The target is a biotin attachment protein from Georgenia subflava, possibly a single domain of it: MGRRTGMTDVEFPTVDGSRACLTGLVSVWHVGDGERVEPGRVVAEVELGDVETEVLAPAAGVLRHLVSVDEISAQGVPIARVEQAEE

The starting design is a minibinder of 85 residues: SPLGMSEEDIRRYARVLKELSDEEIRILVEDPDSEMRRIVNIAKEMGISGKDIMKFVVKILNYARDNGMSKEETYNFIKDIIALA

Modelled complex:
């Protein structure tokens, strides 16, 4: 029985194919720590070297940041978490 | 330029890479993720954002890969870029 089932990691996106390395960073947070999101809401922009992309909320809930702007991260690493409170 | 950057910007960012030893440049070619934190730290000490220096390094490595450069060719390419600084 999953009493705390409402946590979904928001991972640094994976880009198909041709990247020379996996390192990147969050360049902008559009949603603050502790703010509520709906699925599909743009929460961040990330840099993968010479490519920028948007990160979408994967679930509804309260967004918690795991990294700061300009903090080194990498593809597949969690950058935030969506906490889905049970009613 | 082949990197899509002004020569002045290349020189500025190349100064960061100039701080790496020859061995560190070889590691950057073999496993860039392992060197990126050090490169970003050097850049920050020089007033260059982590975003900008990371973009620079990735542009170099992508160019080398897209042009079929060997590891040795990539190393020499980086050394040539450093020489501009």
């Amino acid at each position: 029985m999953g009493r705390r089932t409402g946590m979904t990691d928001v991972e640094f996106p994976t880009v198909d194919g041709s990247r020379a390395c996996l390192t990147g960073l969050v360049s902008v947070w559009h949603v603050g720590d502790g703010e509520r999101v709906e699925p599909g809401r743009v929460v961040a922009e990330v840099e993968l070297g010479d490519v920028e992309t948007e990160v979408l909320a994967p679930a509804a809930g309260v967004l918690r940041h795991l990294v700061s702007v300009d903090e080194i991260s990498a593809q597949g690493v969690p950058i935030a978490r969506v906490e889905q409170a049970e009613e | 330029s082949p990197l899509g950057m002004s020569e002045e910007d290349i020189r500025r960012y190349a100064r960061v890479l100039k701080e790496l030893s020859d061995e560190e440049i070889r590691i950057l070619v073999e496993d860039p993720d392992s060197e990126m934190r050090r490169i970003v730290n050097i850049a920050k000490e020089m007033g260059i954002s982590g975003k900008d220096i990371m973009k620079f390094v990735v542009k170099i490595l992508n160019y080398a890969r897209d042009n079929g450069m060997s590891k040795e060719e990539t190393y020499n390419f980086i050394k040539d870029i450093i020489a501009l600084a």

The site on the target is mostly loop, comprising Ser18 through Gly24, Gly49, Asp50, Asp70 and Ile72, with Leu25, Glu47 and Leu48 contributed by strands. The binder faces it with its third and fourth helices. All structures and outcomes here come from computational prediction, and real binding may differ.

The first variant has threonine in place of Arg37, a residue of the binder's third helix that packs against the target's Ile72. The predicted effect is negative. The calculation finds no reliable bound arrangement, so new contacts cannot be described. Arginine's long stem can act as a hydrophobic surface, and threonine may be too short to supply one.

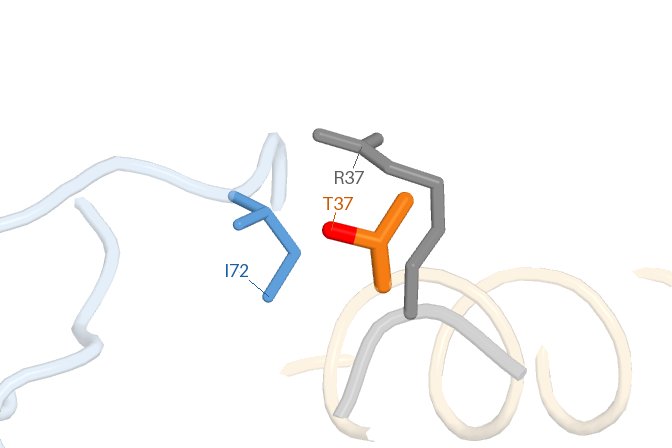
Threonine in place of Arg37 near the target's Ile72, with the old side chain in gray, the new one in orange and target residues in blue. In every panel, a dashed line is a polar contact in that particular model; the text goes by what most predictions agree on, which may be fewer bonds.

On the same helix, methionine goes in place of Asp33. The aspartate rests against the target's Cys21 and Leu22 and hydrogen-bonds to the backbone of Leu22 and Thr23, as well as to the Thr23 side chain. This substitution is predicted to be strongly deleterious, and the binder's placement becomes uncertain. Methionine is a poor hydrogen-bond partner, which probably leaves the loop's polar groups unsatisfied.

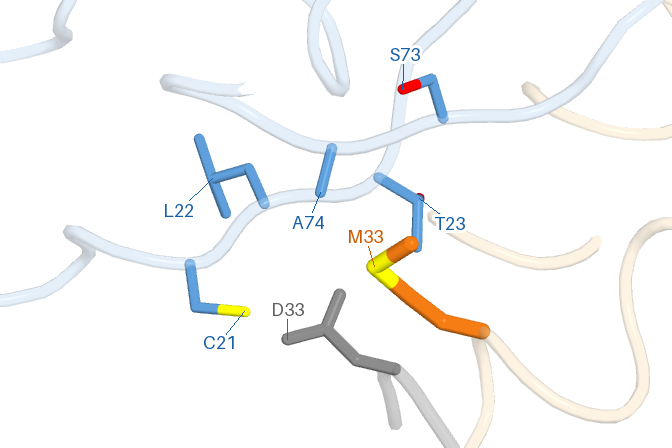
Methionine in place of Asp33, with the target's Cys21, Leu22, Thr23, Ser73 and Ala74.

Arginine in place of Lys55 alters a fourth-helix residue that lies against the target's Gly49 and Asp50. The change is predicted to be neutral. Arg55 forms a salt bridge with the target's Glu47, while the binder's Lys51 loses its own bridge to that glutamate and its contact with Leu25. One ion pair seems simply to replace another, and Lys55 stays.

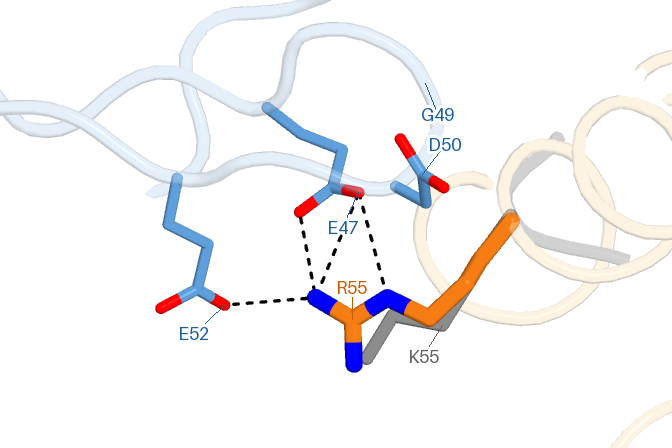
Arginine in place of Lys55, with the target's Glu47, Gly49, Asp50 and Glu52.

The next variant carries phenylalanine in place of Lys51, which packs against the target's Leu25 and Glu47 and forms salt bridges with Glu47 and Glu52. It scores far below the best design so far, still the starting sequence. No trustworthy complex emerges, but a bulky, uncharged ring is plausibly a poor neighbor for these glutamates.

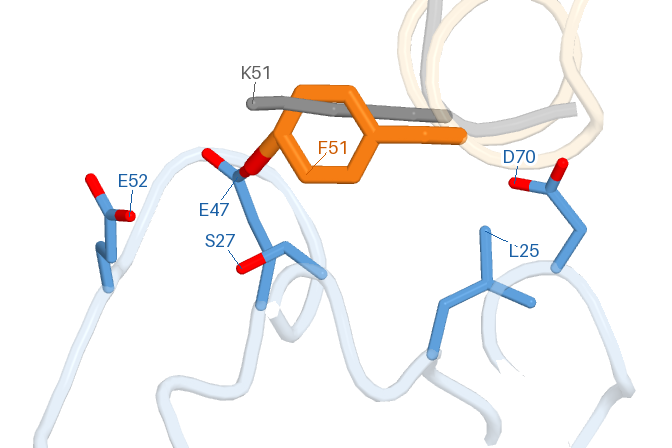
Phenylalanine in place of Lys51, with the target's Leu25, Ser27, Glu47, Glu52 and Asp70.

Alanine in place of Asp33 trims the side chain that hydrogen-bonds to the target's Leu22 and Thr23 down to a methyl group. The calculation strongly disfavors it and cannot position the binder with confidence. Since a small residue fares as poorly as methionine, the missing carboxylate is a likelier cause than crowding.

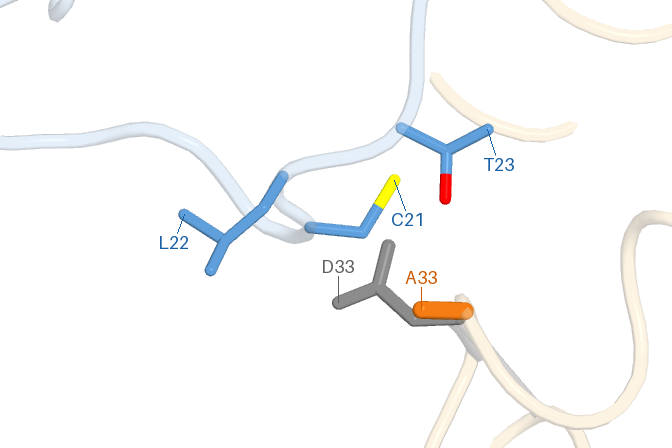
Alanine in place of Asp33, with the variant laid onto the earlier design's pose beside the target's Cys21, Leu22 and Thr23.

Proline is then tried in place of Lys51, the binder's partner for the target's Leu25, Glu47 and Glu52. The predicted effect is strongly negative, again without a dependable structure. Proline may disturb the helix, but it also shares with phenylalanine the lack of a positive charge, which could account for both results.

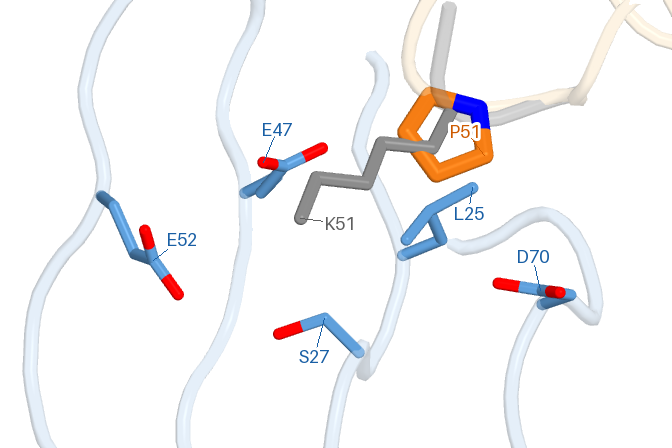
Proline in place of Lys51, with the target's Leu25, Ser27, Glu47, Glu52 and Asp70.

Further along the fourth helix comes methionine in place of Leu61, which only grazes the target's Ala20. The variant scores about level with the best design so far. Met61 reaches the target's Cys21, but this exchange of hydrophobic side chains apparently adds too little to matter, and leucine is retained.

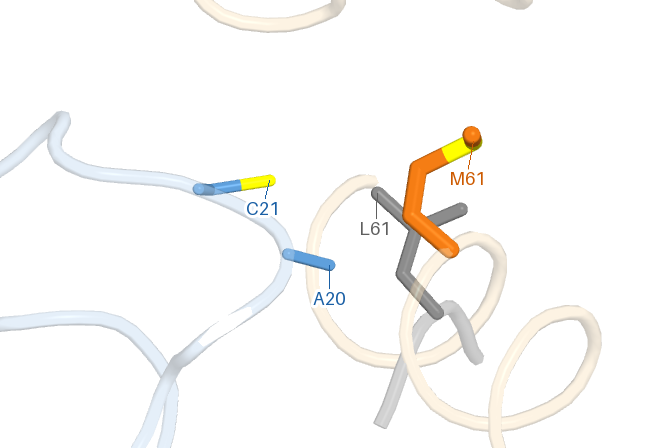
Methionine in place of Leu61, with the target's Ala20 and Cys21.

Tyrosine in place of Arg37 offers an aromatic ring where the arginine leans on the target's Ile72. This is predicted to impair binding, and the modelled complex is too uncertain to interpret. With both threonine and tyrosine disfavored, size alone is an unlikely explanation. Arginine's flexible reach or its charge may be what counts.

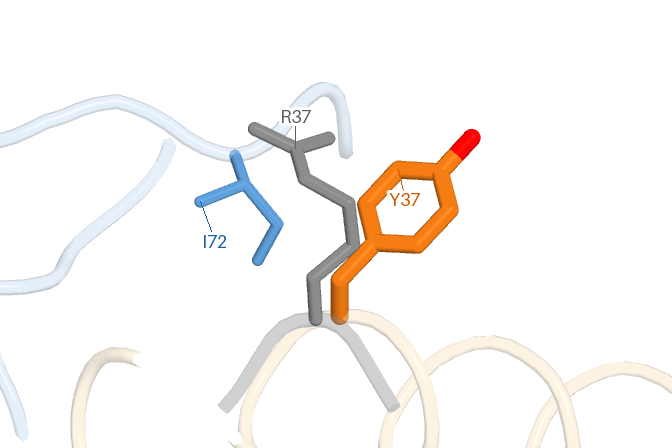
Tyrosine in place of Arg37, with the target's Ile72.

Another variant puts serine in place of Asp33, the hydrogen-bond partner of the target's Leu22 and Thr23. It falls far below the best design so far and yields no credible binding geometry. Polarity alone appears insufficient, since a short, neutral hydroxyl cannot accept hydrogen bonds over the same span as a carboxylate.

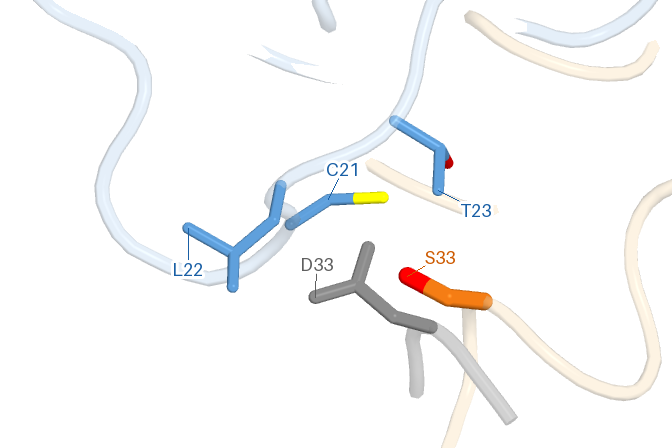
Serine in place of Asp33, with the target's Cys21, Leu22 and Thr23.

Valine in place of the binder's Gly50 adds a side chain to the fourth helix where there is only faint contact with the target's Leu25. The substitution is predicted to be beneficial, and this variant becomes the best design so far. Val50 merely brushes the target's Leu25 and Asp70, and the binder's Lys51 no longer packs against Leu25. These contacts do not explain the gain, though replacing a flexible glycine might steady the helix.

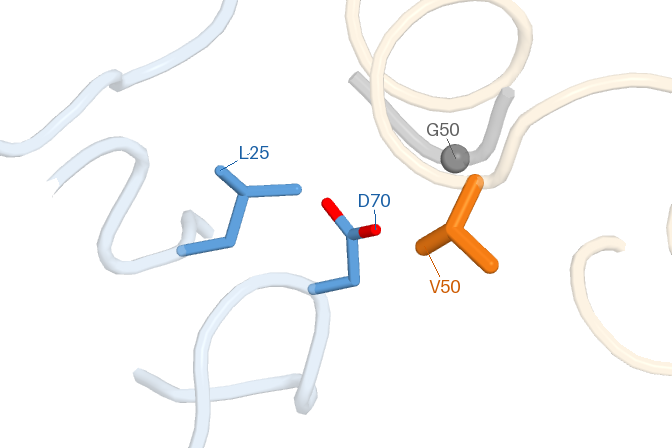
Valine in place of Gly50, with the target's Leu25 and Asp70.

With Val50 carried forward, glutamate in place of Asp33 lengthens the acidic side chain that engages the target's Cys21, Leu22 and Thr23. The predicted effect is negative, though milder than for the earlier substitutions here. Glu33 still touches Leu22 and hydrogen-bonds to its backbone, but the bonds to Thr23 and the packing against Cys21 are gone. The loop seems to need a carboxylate held at aspartate's shorter reach.

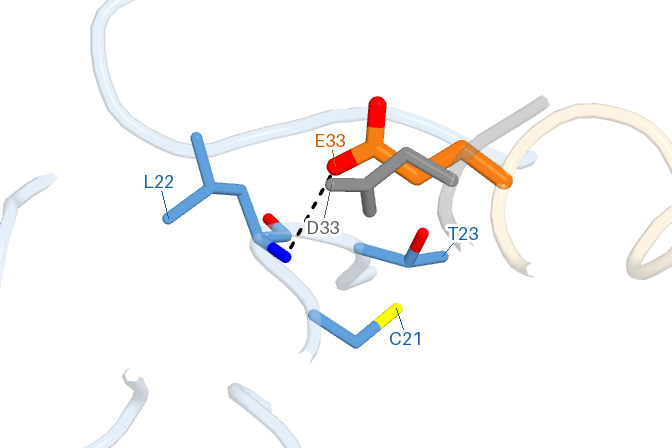
Glutamate in place of Asp33, with the target's Cys21, Leu22 and Thr23.

Next is leucine in place of Met54, a fourth-helix residue that now lies across the target's Thr23, Gly24, Leu25 and Ile72. The calculation favors it, so Leu54 joins Val50 in the best design so far. The leucine packs only against Thr23 and Leu25, but the binder's Val50 now settles against Leu25 too. A shorter, less flexible side chain may let the helix sit more snugly on this hydrophobic patch.

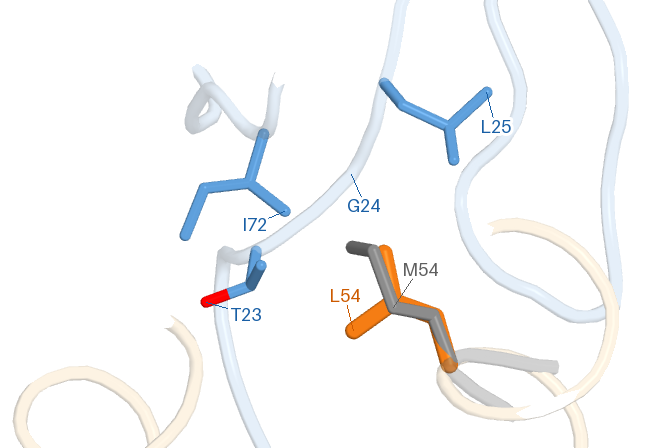
Leucine in place of Met54, with the target's Thr23, Gly24, Leu25 and Ile72.

The same exchange on the third helix gives leucine in place of Met36, which rests on the target's Thr23. This variant scores below the best design so far. Leu36 keeps the contact, but the binder's Leu54 loses its own with Thr23. Perhaps the branched side chain fits less well between its neighbors than pliable methionine, a reminder that a substitution's effect depends on its surroundings.

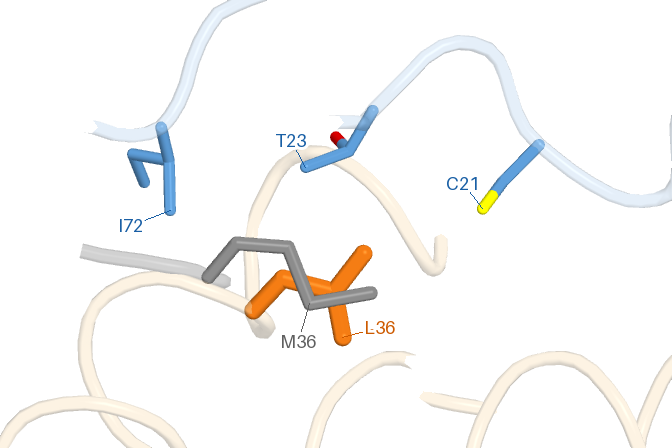
Leucine in place of Met36, with the target's Cys21, Thr23 and Ile72.

Histidine in place of Val58 changes a fourth-helix residue that, at this stage, only skims the target's Arg19, Cys21, Leu48 and Asp50. It is predicted to improve binding and is carried forward. His58 packs against the target's Cys21, Leu48 and Gly49 and hydrogen-bonds to the backbone of Thr23. Nearby, the binder's Leu54 trades Thr23 for Gly24, Lys55 comes away from Gly49, and Lys59 gains a salt bridge with the target's Asp50. The ring probably fills space that valine leaves open while giving the loop backbone a polar partner.

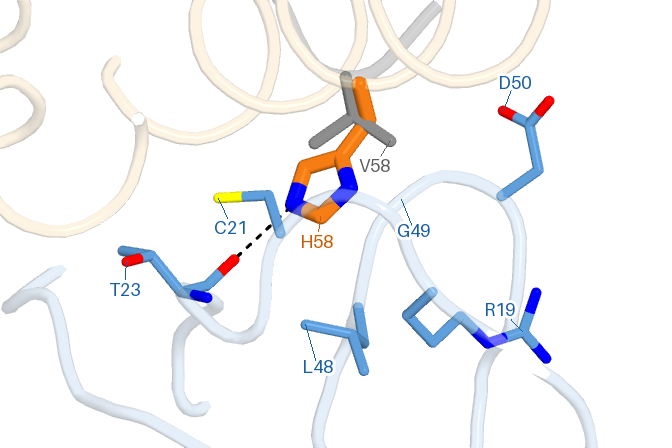
Histidine in place of Val58, with the target's Arg19, Cys21, Thr23, Leu48, Gly49 and Asp50.

Leucine in place of Arg65 modifies a fourth-helix residue that touches the target's Ser18 and Arg19 and hydrogen-bonds to the Ser18 backbone. The predicted effect is negligible. Leu65 gives up that bond but packs against Ser18, Arg19 and Ala20. The added packing may offset the loss, and Arg65 remains.

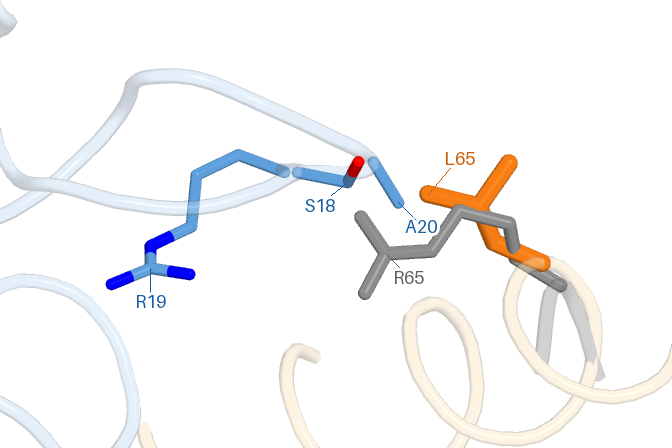
Leucine in place of Arg65, with the target's Ser18, Arg19 and Ala20.

Arginine in place of Lys55 is tested again, now that the lysine sits only loosely by the target's Glu47, Gly49 and Asp50. The calculation is indifferent to it. Arg55 packs against Glu47 and forms a salt bridge with it, this time without displacing the binder's Lys51. Another ion pair to a glutamate that already has a partner may be worth little, and the substitution is not kept.

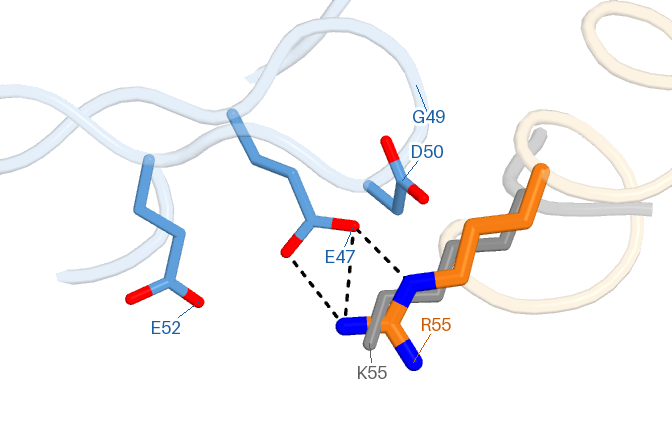
Arginine in place of Lys55, with the target's Glu47, Gly49, Asp50 and Glu52.

Aspartate in place of Asn62 adds a negative charge to a fourth-helix position in marginal contact with the target's Ala20. The variant scores about the same as the best design so far, which stands. Asp62 forms a salt bridge with the target's Arg19 and a hydrogen bond to the Ala20 backbone. The cost of stripping water from these groups may cancel what the new bonds provide.

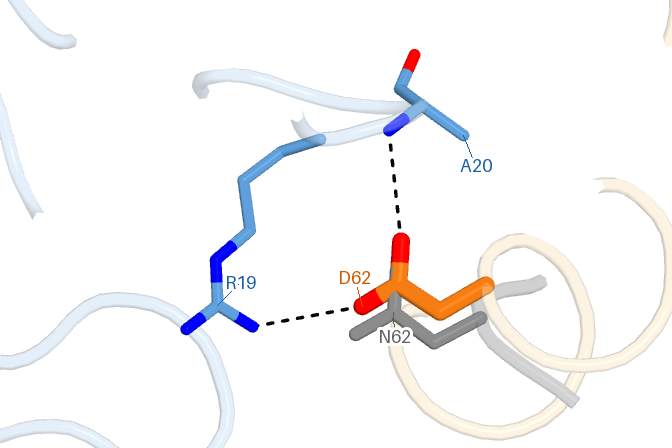
Aspartate in place of Asn62, with the target's Arg19 and Ala20.

The best design overall combines valine in place of Gly50, leucine in place of Met54 and histidine in place of Val58. It scores far above the starting design, and its interface is predicted with confidence. Its sequence is: SPLGMSEEDIRRYARVLKELSDEEIRILVEDPDSEMRRIVNIAKEMGISVKDILKFVHKILNYARDNGMSKEETYNFIKDIIALA

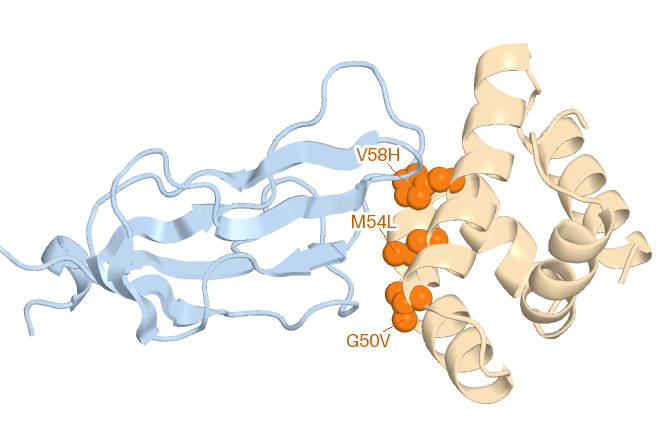
The final complex, with the target in pale blue, the binder in pale orange and the side chains that differ from the start as orange spheres.

The predictions favor a binder that meets the backbone of the target's Leu22 and Thr23 with a short carboxylate. Asp33 fills that role, and a longer acid or an uncharged residue is disfavored. Around it on the third helix, Pro32 and Met36 cover the target's Cys21, Met36 also covers Thr23, and Arg37 and Val40 lie against Ile72. The long, flexible side chains at 36 and 37 are preferred to the branched or aromatic ones tried.

On the fourth helix, the calculations favor compact hydrophobic residues, Val50 and Leu54, over the target's Leu25. At 58 they favor histidine, which can both pack among Cys21, Leu48 and Gly49 and hydrogen-bond to the Thr23 backbone. Position 51 is best left as a lysine facing the target's Glu47, avoiding phenylalanine and proline, while Lys59 pairs with the target's Asp50. Binder positions 55, 61, 62 and 65 tolerate the substitutions tried, but new salt bridges or packing there bring no predicted gain.